A binder for this site on 1,4-dihydroxy-2-naphthoyl-CoA hydrolase from Coriobacteriia has to cover a chemically mixed surface. Nonpolar side chains lie among acidic loops and the polar groups of the backbone. Covering the nonpolar parts releases water and is generally favorable, but a polar group that loses its water needs a new partner. The problem is to meet both demands from a compact helical scaffold of 69 residues.

Target sequence: MTPVQLTEEEIANHSYTTPDGTIVPMLKGFSQELGIQFVSASSEGAEARMPITDKIRQPFGFVHGGATLALLETVGSQAAACTIDLSVERVFGIRMDVRHKKSGKEGWVHGVARLSHEKGPHQYWEVTAYDDEGDVMSEGIFETKRVTLAYLAEKEARRQAEKAAESAGE

Starting binder: SSREELEQKLANNFFFVQILKSQIKIREKRIKKKGGDDSEKDKKTIKELLEIMQEALQIIEAIKAKLRQ

Predicted structure:
Amino acid sequence: MTPVQLTEEEIANHSYTTPDGTIVPMLKGFSQELGIQFVSASSEGAEARMPITDKIRQPFGFVHGGATLALLETVGSQAAACTIDLSVERVFGIRMDVRHKKSGKEGWVHGVARLSHEKGPHQYWEVTAYDDEGDVMSEGIFETKRVTLAYLAEKEARRQAEKAAESAGE
Amino acid sequence: SSREELEQKLANNFFFVQILKSQIKIREKRIKKKGGDDSEKDKKTIKELLEIMQEALQIIEAIKAKLRQ
Repeated sequence: MTPVQLTEEEIANHSYTTPDGTIVPMLKGFSQELGIQFVSASSEGAEARMPITDKIRQPFGFVHGGATLALLETVGSQAAACTIDLSVERVFGIRMDVRHKKSGKEGWVHGVARLSHEKGPHQYWEVTAYDDEGDVMSEGIFETKRVTLAYLAEKEARRQAEKAAESAGE
Repeated sequence: SSREELEQKLANNFFFVQILKSQIKIREKRIKKKGGDDSEKDKKTIKELLEIMQEALQIIEAIKAKLRQ
């Protein structure tokens, strides 16, 4: 049970809106279906774990490498969200450059993200997945980009104006 | 199944608390930098976020108590 009542829009968008308009993401949808549970999250990094269930197995019974990547994107994106004012900014995943070294069959996958560096609106997160024994399963770099809500609104307005111009020119 | 559901709810509320903390911290830093009455909107928002966070923390404690049974 969440601590607040969600509107129909919040349920559809998998988010909660504070009275000042800050949109706080809820751990719903894909991440929830994977059973992802956060251990910690801050502007410096985040940690979460994902249970190895049948729905995330590849045909030979090992954790699907794509499911591991989904966990790493989730932890990196959440750490990145902790670096911005959600009333005026969003963060988007841009690139995942990860090497798979070892897989697993049982237990949990543990994902960790740590901020490596920033360049302008881009942030680079060292991401690592571990098994229950502490062995590295996958590791690499996840890149996120900060974007203002004003810029997103401007892009949408331009897109609508372009559609209107196309209709008028016909 | 019941235990798994409680653990998922605990994780969801903990996640929510971590995000609220980050939003409070960002505004606290902004107030420190600005100072004065220019920060009134941020002060009001922090108060609201703290109230929401206290409710989430109470839910977390209730879930933890159930998991100990």

All structures and binding outcomes here come from calculation, and none from experiment. Each design is made from the incumbent, the best design so far, and ranked against it on predicted binding. Target residues are labelled as such; all others belong to the binder.

## Design 1: positions 23 and 52

The first replacements are Q23T and I52V. Q23, in helix 1, hydrogen-bonds to the backbone of target I84 and L86 and rests against L86. I52, in helix 2, touches target V4 and Y16. The design ranks far lower than the starting binder, and no reliable complex emerges. Threonine may be too short to reach the loop backbone, but valine also gives up nonpolar surface, so the cause cannot be assigned.

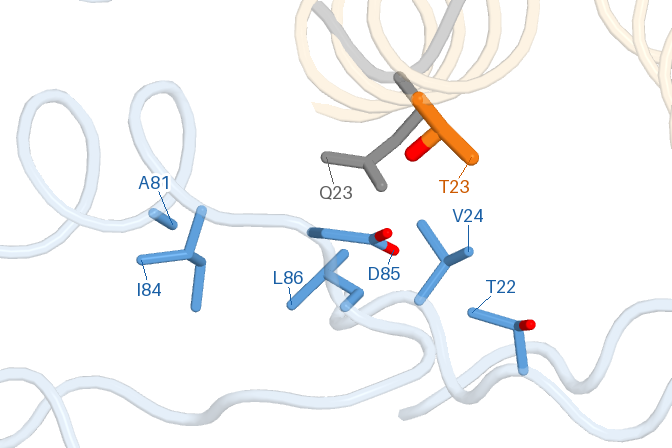
Q23T near target I84, D85 and L86, with the old side chain in gray, the new one in orange and target residues in blue. Each close-up shows one of several predicted models, with close polar atoms joined by dashes; some don't hold up in repeat predictions, and the text doesn't count them.

## Design 2: positions 11 and 59

A11F and I59F add aromatic rings. A11, in helix 1, lies against target Q37 on a strand, while I59, in helix 2, has no lasting target contact. The ranking is essentially unchanged, and the incumbent stays. F11 still touches Q37, F59 finds no partner, and Q18 settles against target A41. The rings apparently have little useful surface to cover.

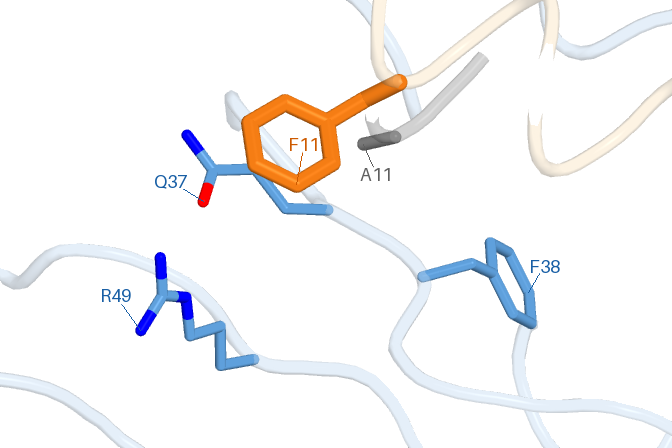
A11F beside target Q37, F38 and R49.

## Design 3: position 11

A11S adds a hydroxyl to the alanine that touches target Q37. This design ranks about level with the incumbent and is not kept. Serine retains the contact and hydrogen-bonds to the backbone of target F38, while Q18 again meets target A41. The new bond may do little more than repay the cost of taking those groups out of water.

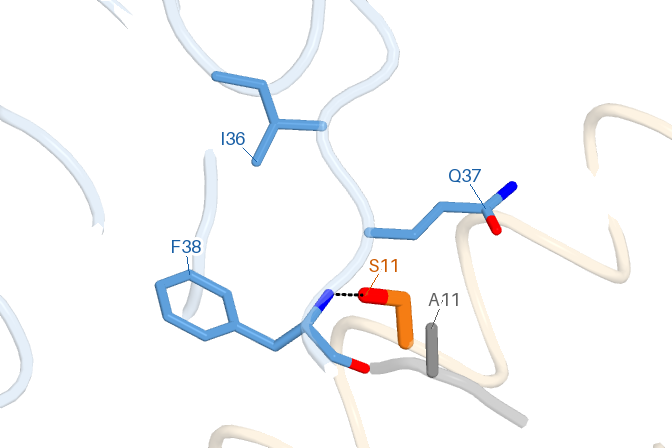
A11S beside target I36, Q37 and F38.

## Design 4: position 18

Q18S shortens a helix 1 glutamine that only grazes target A41. The rank hardly moves, so the incumbent remains. Both S18 and the backbone of F15 now hydrogen-bond to target Q78. Again, added hydrogen bonds bring no clear predicted gain, perhaps because water serves these groups equally well.

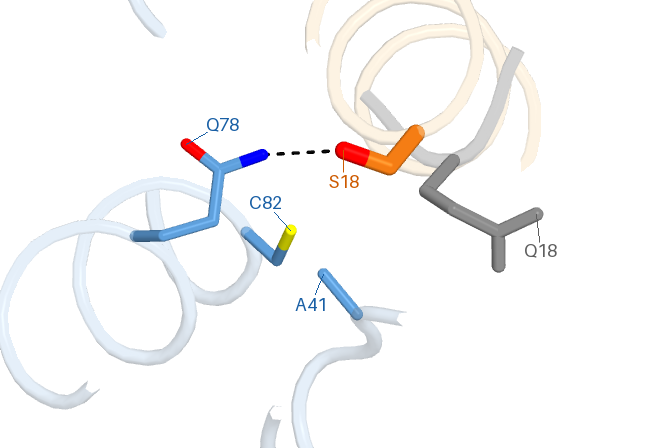
Q18S near target A41, Q78 and C82.

## Design 5: positions 11 and 59

A11S returns, paired with I59V. The alanine touches target Q37, and the isoleucine has no regular partner on the target. The pair ranks higher, and both replacements enter the incumbent. S11 bonds to the backbone of target F38, V59 brushes target I11, and Q8 gains a hydrogen bond to the backbone of target I36. Since A11S alone made no difference, the gain seems to need I59V, by itself or in combination. Its faint contact explains little.

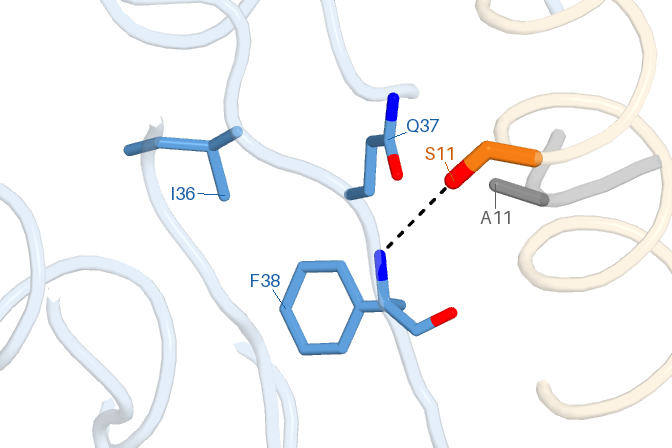
A11S with target I36, Q37 and F38.

## Design 6: positions 23 and 41

Q23E and K41E introduce negative charges. Q23 bonds to the backbone of target I84 and L86, while K41, in helix 2, lightly touches target D20. The result ranks far lower, without a dependable binding geometry. Glutamate has glutamine's shape but cannot donate a hydrogen bond to a backbone carbonyl. Both new charges could also be repelled by target D20 and D85, so either replacement may contribute.

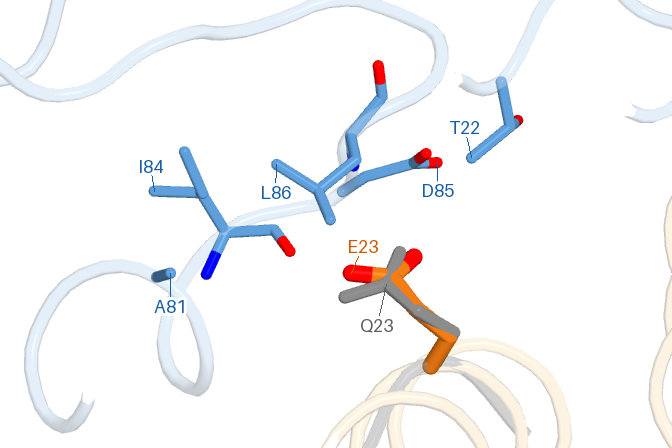
Q23E laid onto the earlier design's pose, near target I84, D85 and L86.

## Design 7: positions 23 and 51

Q23L exchanges the amide that bonds to target I84 and L86 for hydrocarbon, and E51D shortens a helix 2 residue resting on target P3. This design also ranks far lower, and its placement on the target is uncertain. Leucine could cover nonpolar surface but would leave the loop backbone without a partner. That is a plausible cause, although E51D is not tested separately.

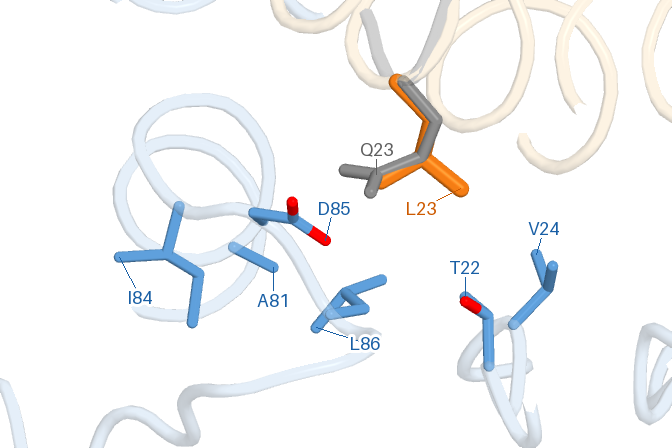
Q23L laid onto the earlier design's pose, near target V24, I84 and L86.

## Design 8: positions 14 and 26

F14I and I26V shrink side chains in helix 1. F14 skims target F38, V39 and S40, and I26 lies against target I84 and D85. The design ranks lower and is set aside. I14 only grazes V39, while V26 keeps D85 but loses I84. The missing methyl group may loosen packing on that loop, though the change at 14 could matter too.

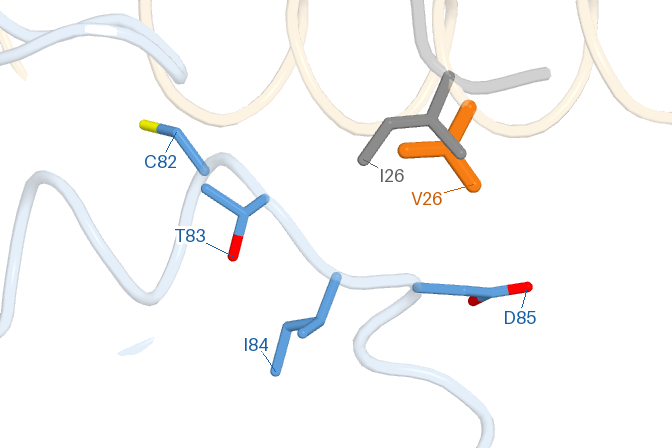
I26V beside target T83, I84 and D85.

## Design 9: positions 20 and 48

L20K puts a charge where leucine touches target V24, and E48L removes one where glutamate touches target P19. Together they rank far lower, and no trustworthy complex is predicted. Lysine would be costly to bury against valine, and the altered charges might also disturb the binder's own helices. The two effects cannot be separated.

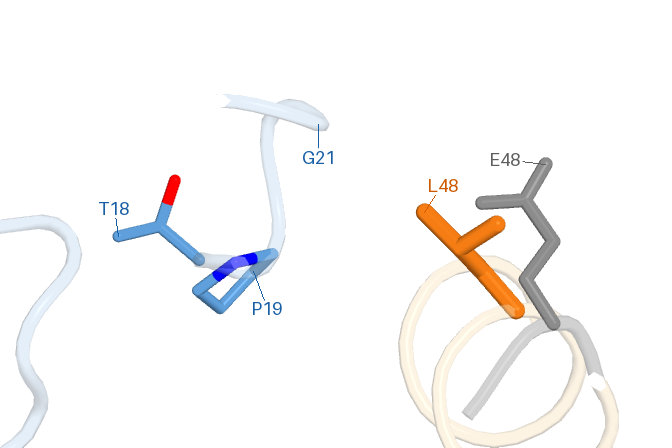
E48L near target T18, P19 and G21.

## Design 10: positions 12 and 22

N12R and S22Q lengthen polar side chains in helix 1. N12 is in marginal contact with target L27 and Q32, and S22 sits against target C82. The design ranks far below the incumbent. Yet R12 rests on L27, Q22 still touches C82, and F14 gains packing on target F38. These contacts do not account for the drop.

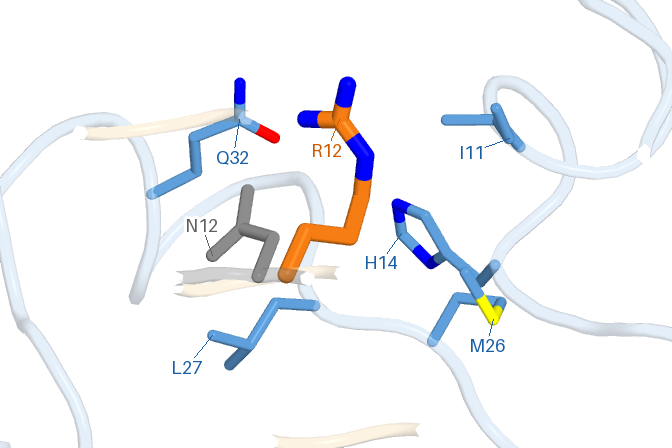
N12R near target M26, L27 and Q32.

## Design 11: position 23

Q23K, made alone, substitutes an amine for the amide that bonds to the backbone of target I84 and L86. It ranks far lower, with no well-defined complex. Here the loss belongs to position 23. Lysine can donate hydrogen bonds, and target D85 is nearby, but it cannot accept them. The loop probably needs glutamine's particular reach and its neutral pairing of donor and acceptor.

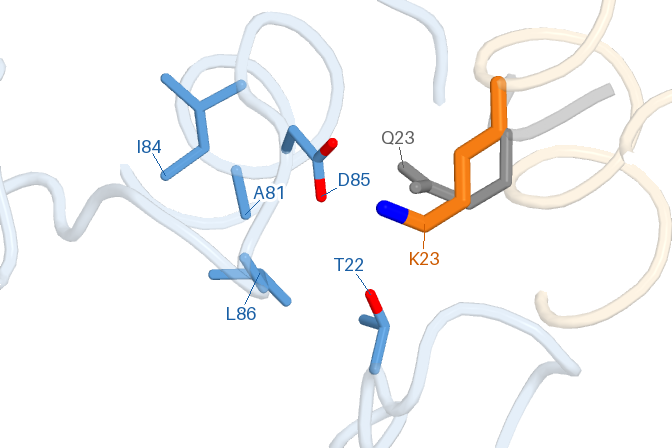
Q23K near target I84, D85 and L86.

## Design 12: position 14

F14N puts a small amide in place of a ring that only skims target F38, V39 and S40. The design ranks higher and becomes the incumbent. N14 lies against F38, and Q18 now does too. The ring may have been exposing nonpolar surface for little return, or keeping the helix from settling against the strand. Isoleucine here made only a faint contact, so smaller size alone may not suffice.

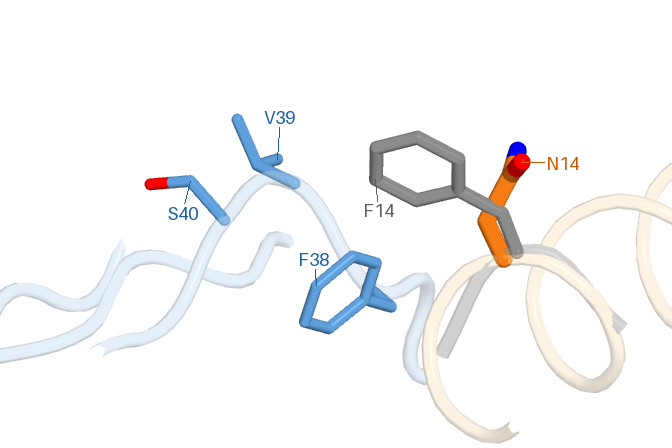
F14N beside target F38, V39 and S40.

## Design 13: positions 12 and 27

The replacements are N12Q and R27P. N12 grazes target M26, L27 and Q32, whereas R27 forms salt bridges with target D20 and D85 and hydrogen-bonds to target T22. The design ranks far lower and has no convincing position on the target. Proline is the likelier cause, since it removes the charge and interrupts the backbone hydrogen bonding of helix 1. N12Q cannot be cleared, however.

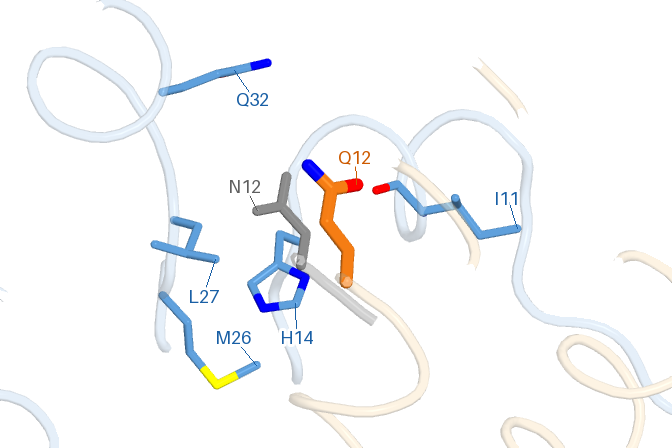
N12Q near target M26, L27 and Q32.

## Design 14: position 52

I52Y places a larger, partly polar side chain where isoleucine touches target V4 and Y16. It ranks about even with the incumbent, which is retained. Y52 instead lies against target T18 and P19 and hydrogen-bonds to the backbone of target T17, while L20 loses contact with target V24. The gains and losses appear to cancel.

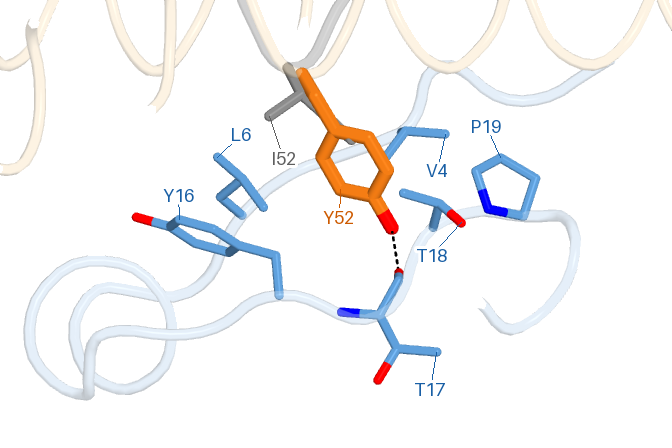
I52Y among target V4, Y16, T17, T18 and P19.

## Design 15: positions 23 and 45

Q23T is now combined with T45N. Q23 bonds to the backbone of target I84 and L86, and T45, in helix 2, touches and hydrogen-bonds to target D20. The combination ranks far lower, and the binding geometry is unresolved. Threonine at 23 has now given this result with different partners, which points toward the lost glutamine without showing that T45N is harmless.

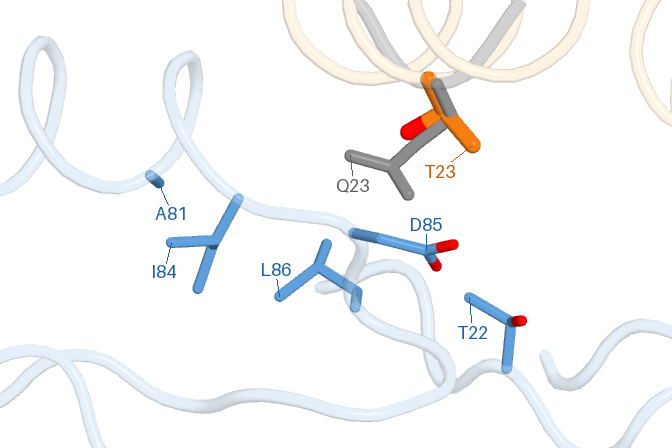
Q23T laid onto the earlier design's pose, near target I84, D85 and L86.

## Design 16: position 23

Q23Y offers a ring and a hydroxyl in place of the amide bound to target I84 and L86. This single replacement ranks far lower and yields no credible complex. The rigid ring probably cannot put its hydroxyl where the amide sat. Like the other residues tried here, tyrosine lacks glutamine's combination of length and hydrogen-bonding groups.

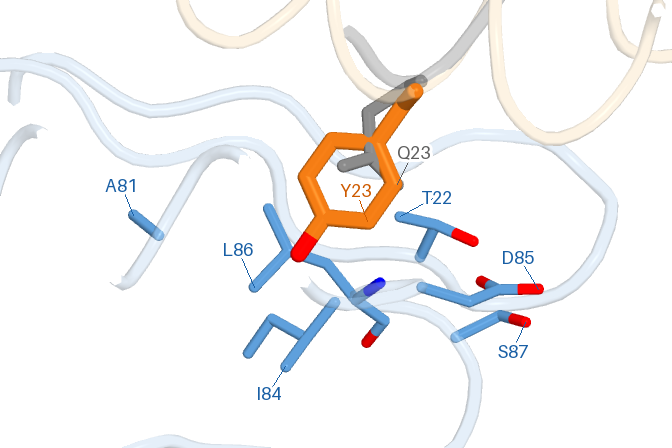
Q23Y laid onto the earlier design's pose, near target I84, L86 and S87.

## Design 17: positions 19 and 51

I19Y enlarges a helix 1 residue that packs against target V24 and A81. E51R reverses the charge of a residue with no persistent target contact in the incumbent. The design ranks far lower. Y19 keeps A81 but trades V24 for target P25, and R51 merely brushes target Y16. Tyrosine may be too bulky for this space, although the charge reversal could share responsibility.

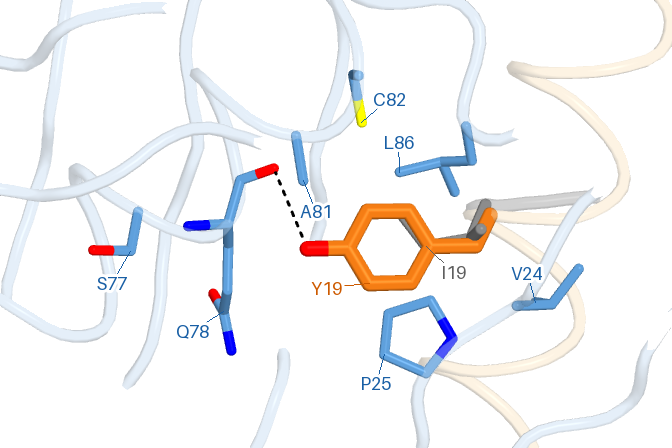
I19Y among target V24, P25 and A81.

## Design 18: positions 11 and 55

S11A removes the hydroxyl from a serine that touches target Q37 and bonds to the backbone of target F38. E55L replaces a helix 2 glutamate that grazes target V4. The result ranks far below the incumbent. A11 keeps Q37 but loses the hydrogen bond, N14 and Q18 leave F38, and L55 still only grazes V4. D42 also approaches the like charge of target D20. Serine may now help seat this end of helix 1, even though adding it alone earlier changed little.

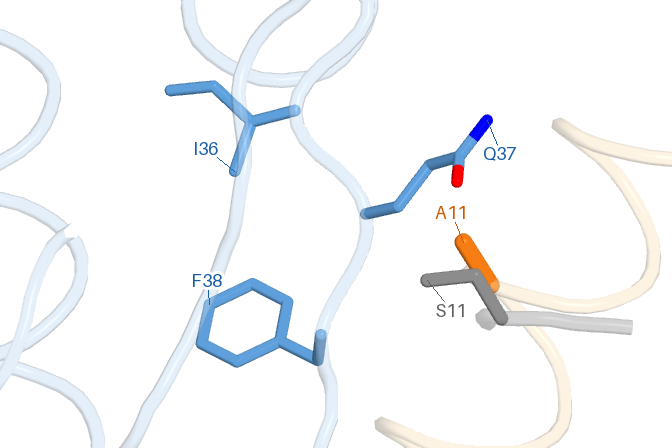
S11A beside target I36, Q37 and F38.

## Design 19: positions 19 and 55

I19L moves the branch of the side chain touching target V24 and A81, and E55L again replaces the glutamate grazing target V4. This design ranks higher, and both replacements are kept. L19 retains its partners and also reaches target C82 and L86. L55 packs against target L6, and K44 meets target M1. Leucine seems to fill the nonpolar space at 19 more fully, but neither replacement is isolated. That E55L is accommodated here suggests that S11A contributed to the previous drop.

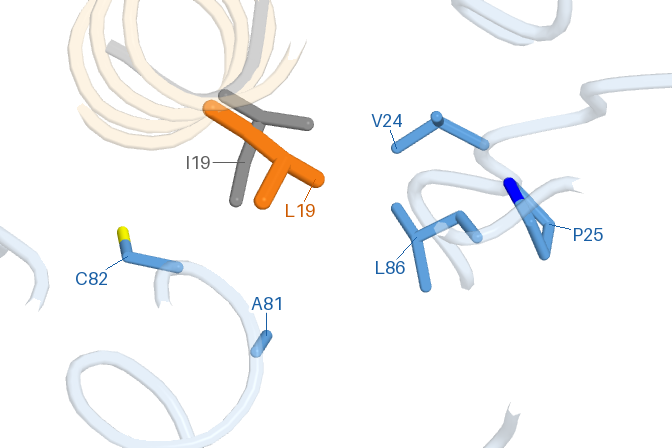
I19L among target V24, A81, C82 and L86.

## What the target asks of a binder

The best design carries A11S, F14N, I19L, E55L and I59V. It ranks far higher than the starting binder, and its interface is predicted with confidence.

Final binder: SSREELEQKLSNNNFFVQLLKSQIKIREKRIKKKGGDDSEKDKKTIKELLEIMQLALQVIEAIKAKLRQ

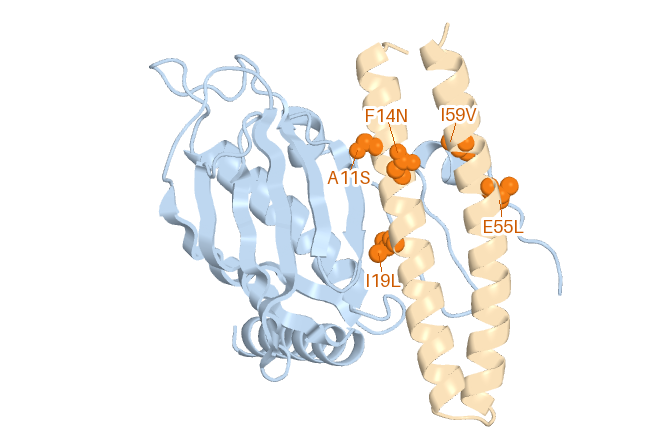
The final complex, with the target in pale blue, the binder in pale orange and side chains that differ from the start as orange spheres.

The predictions favor glutamine at 23 above all, bonded to the backbone of target I84 and L86. Every design that replaces it ranks far lower. Nearby, R27 pairs with target D20 and D85, and R30 with D85, suggesting that these acidic loops suit positive partners, though neither arginine is tested alone.

The modelled nonpolar core places F15 against target F38, A41 and Q78, and F16 against target Y16, V24 and M26; neither is varied. Around them, the favored side chains are aliphatic: leucine at 19, isoleucine at 26 and, in helix 2, leucine at 55 against target L6. Position 52 accepts isoleucine or tyrosine. Along the strand bearing target F38, the predictions favor small polar residues, serine at 11 and asparagine at 14, together with valine at the peripheral position 59.

On the less certain evidence of paired replacements, they disfavor tyrosine at 19, lysine at 20, proline at 27, longer side chains at 12 and 22, and added negative charge facing the acidic loops. Extra bulk or an extra hydrogen bond does not by itself improve predicted binding. This site appears to reward side chains that fit the available space and keep the target's backbone paired.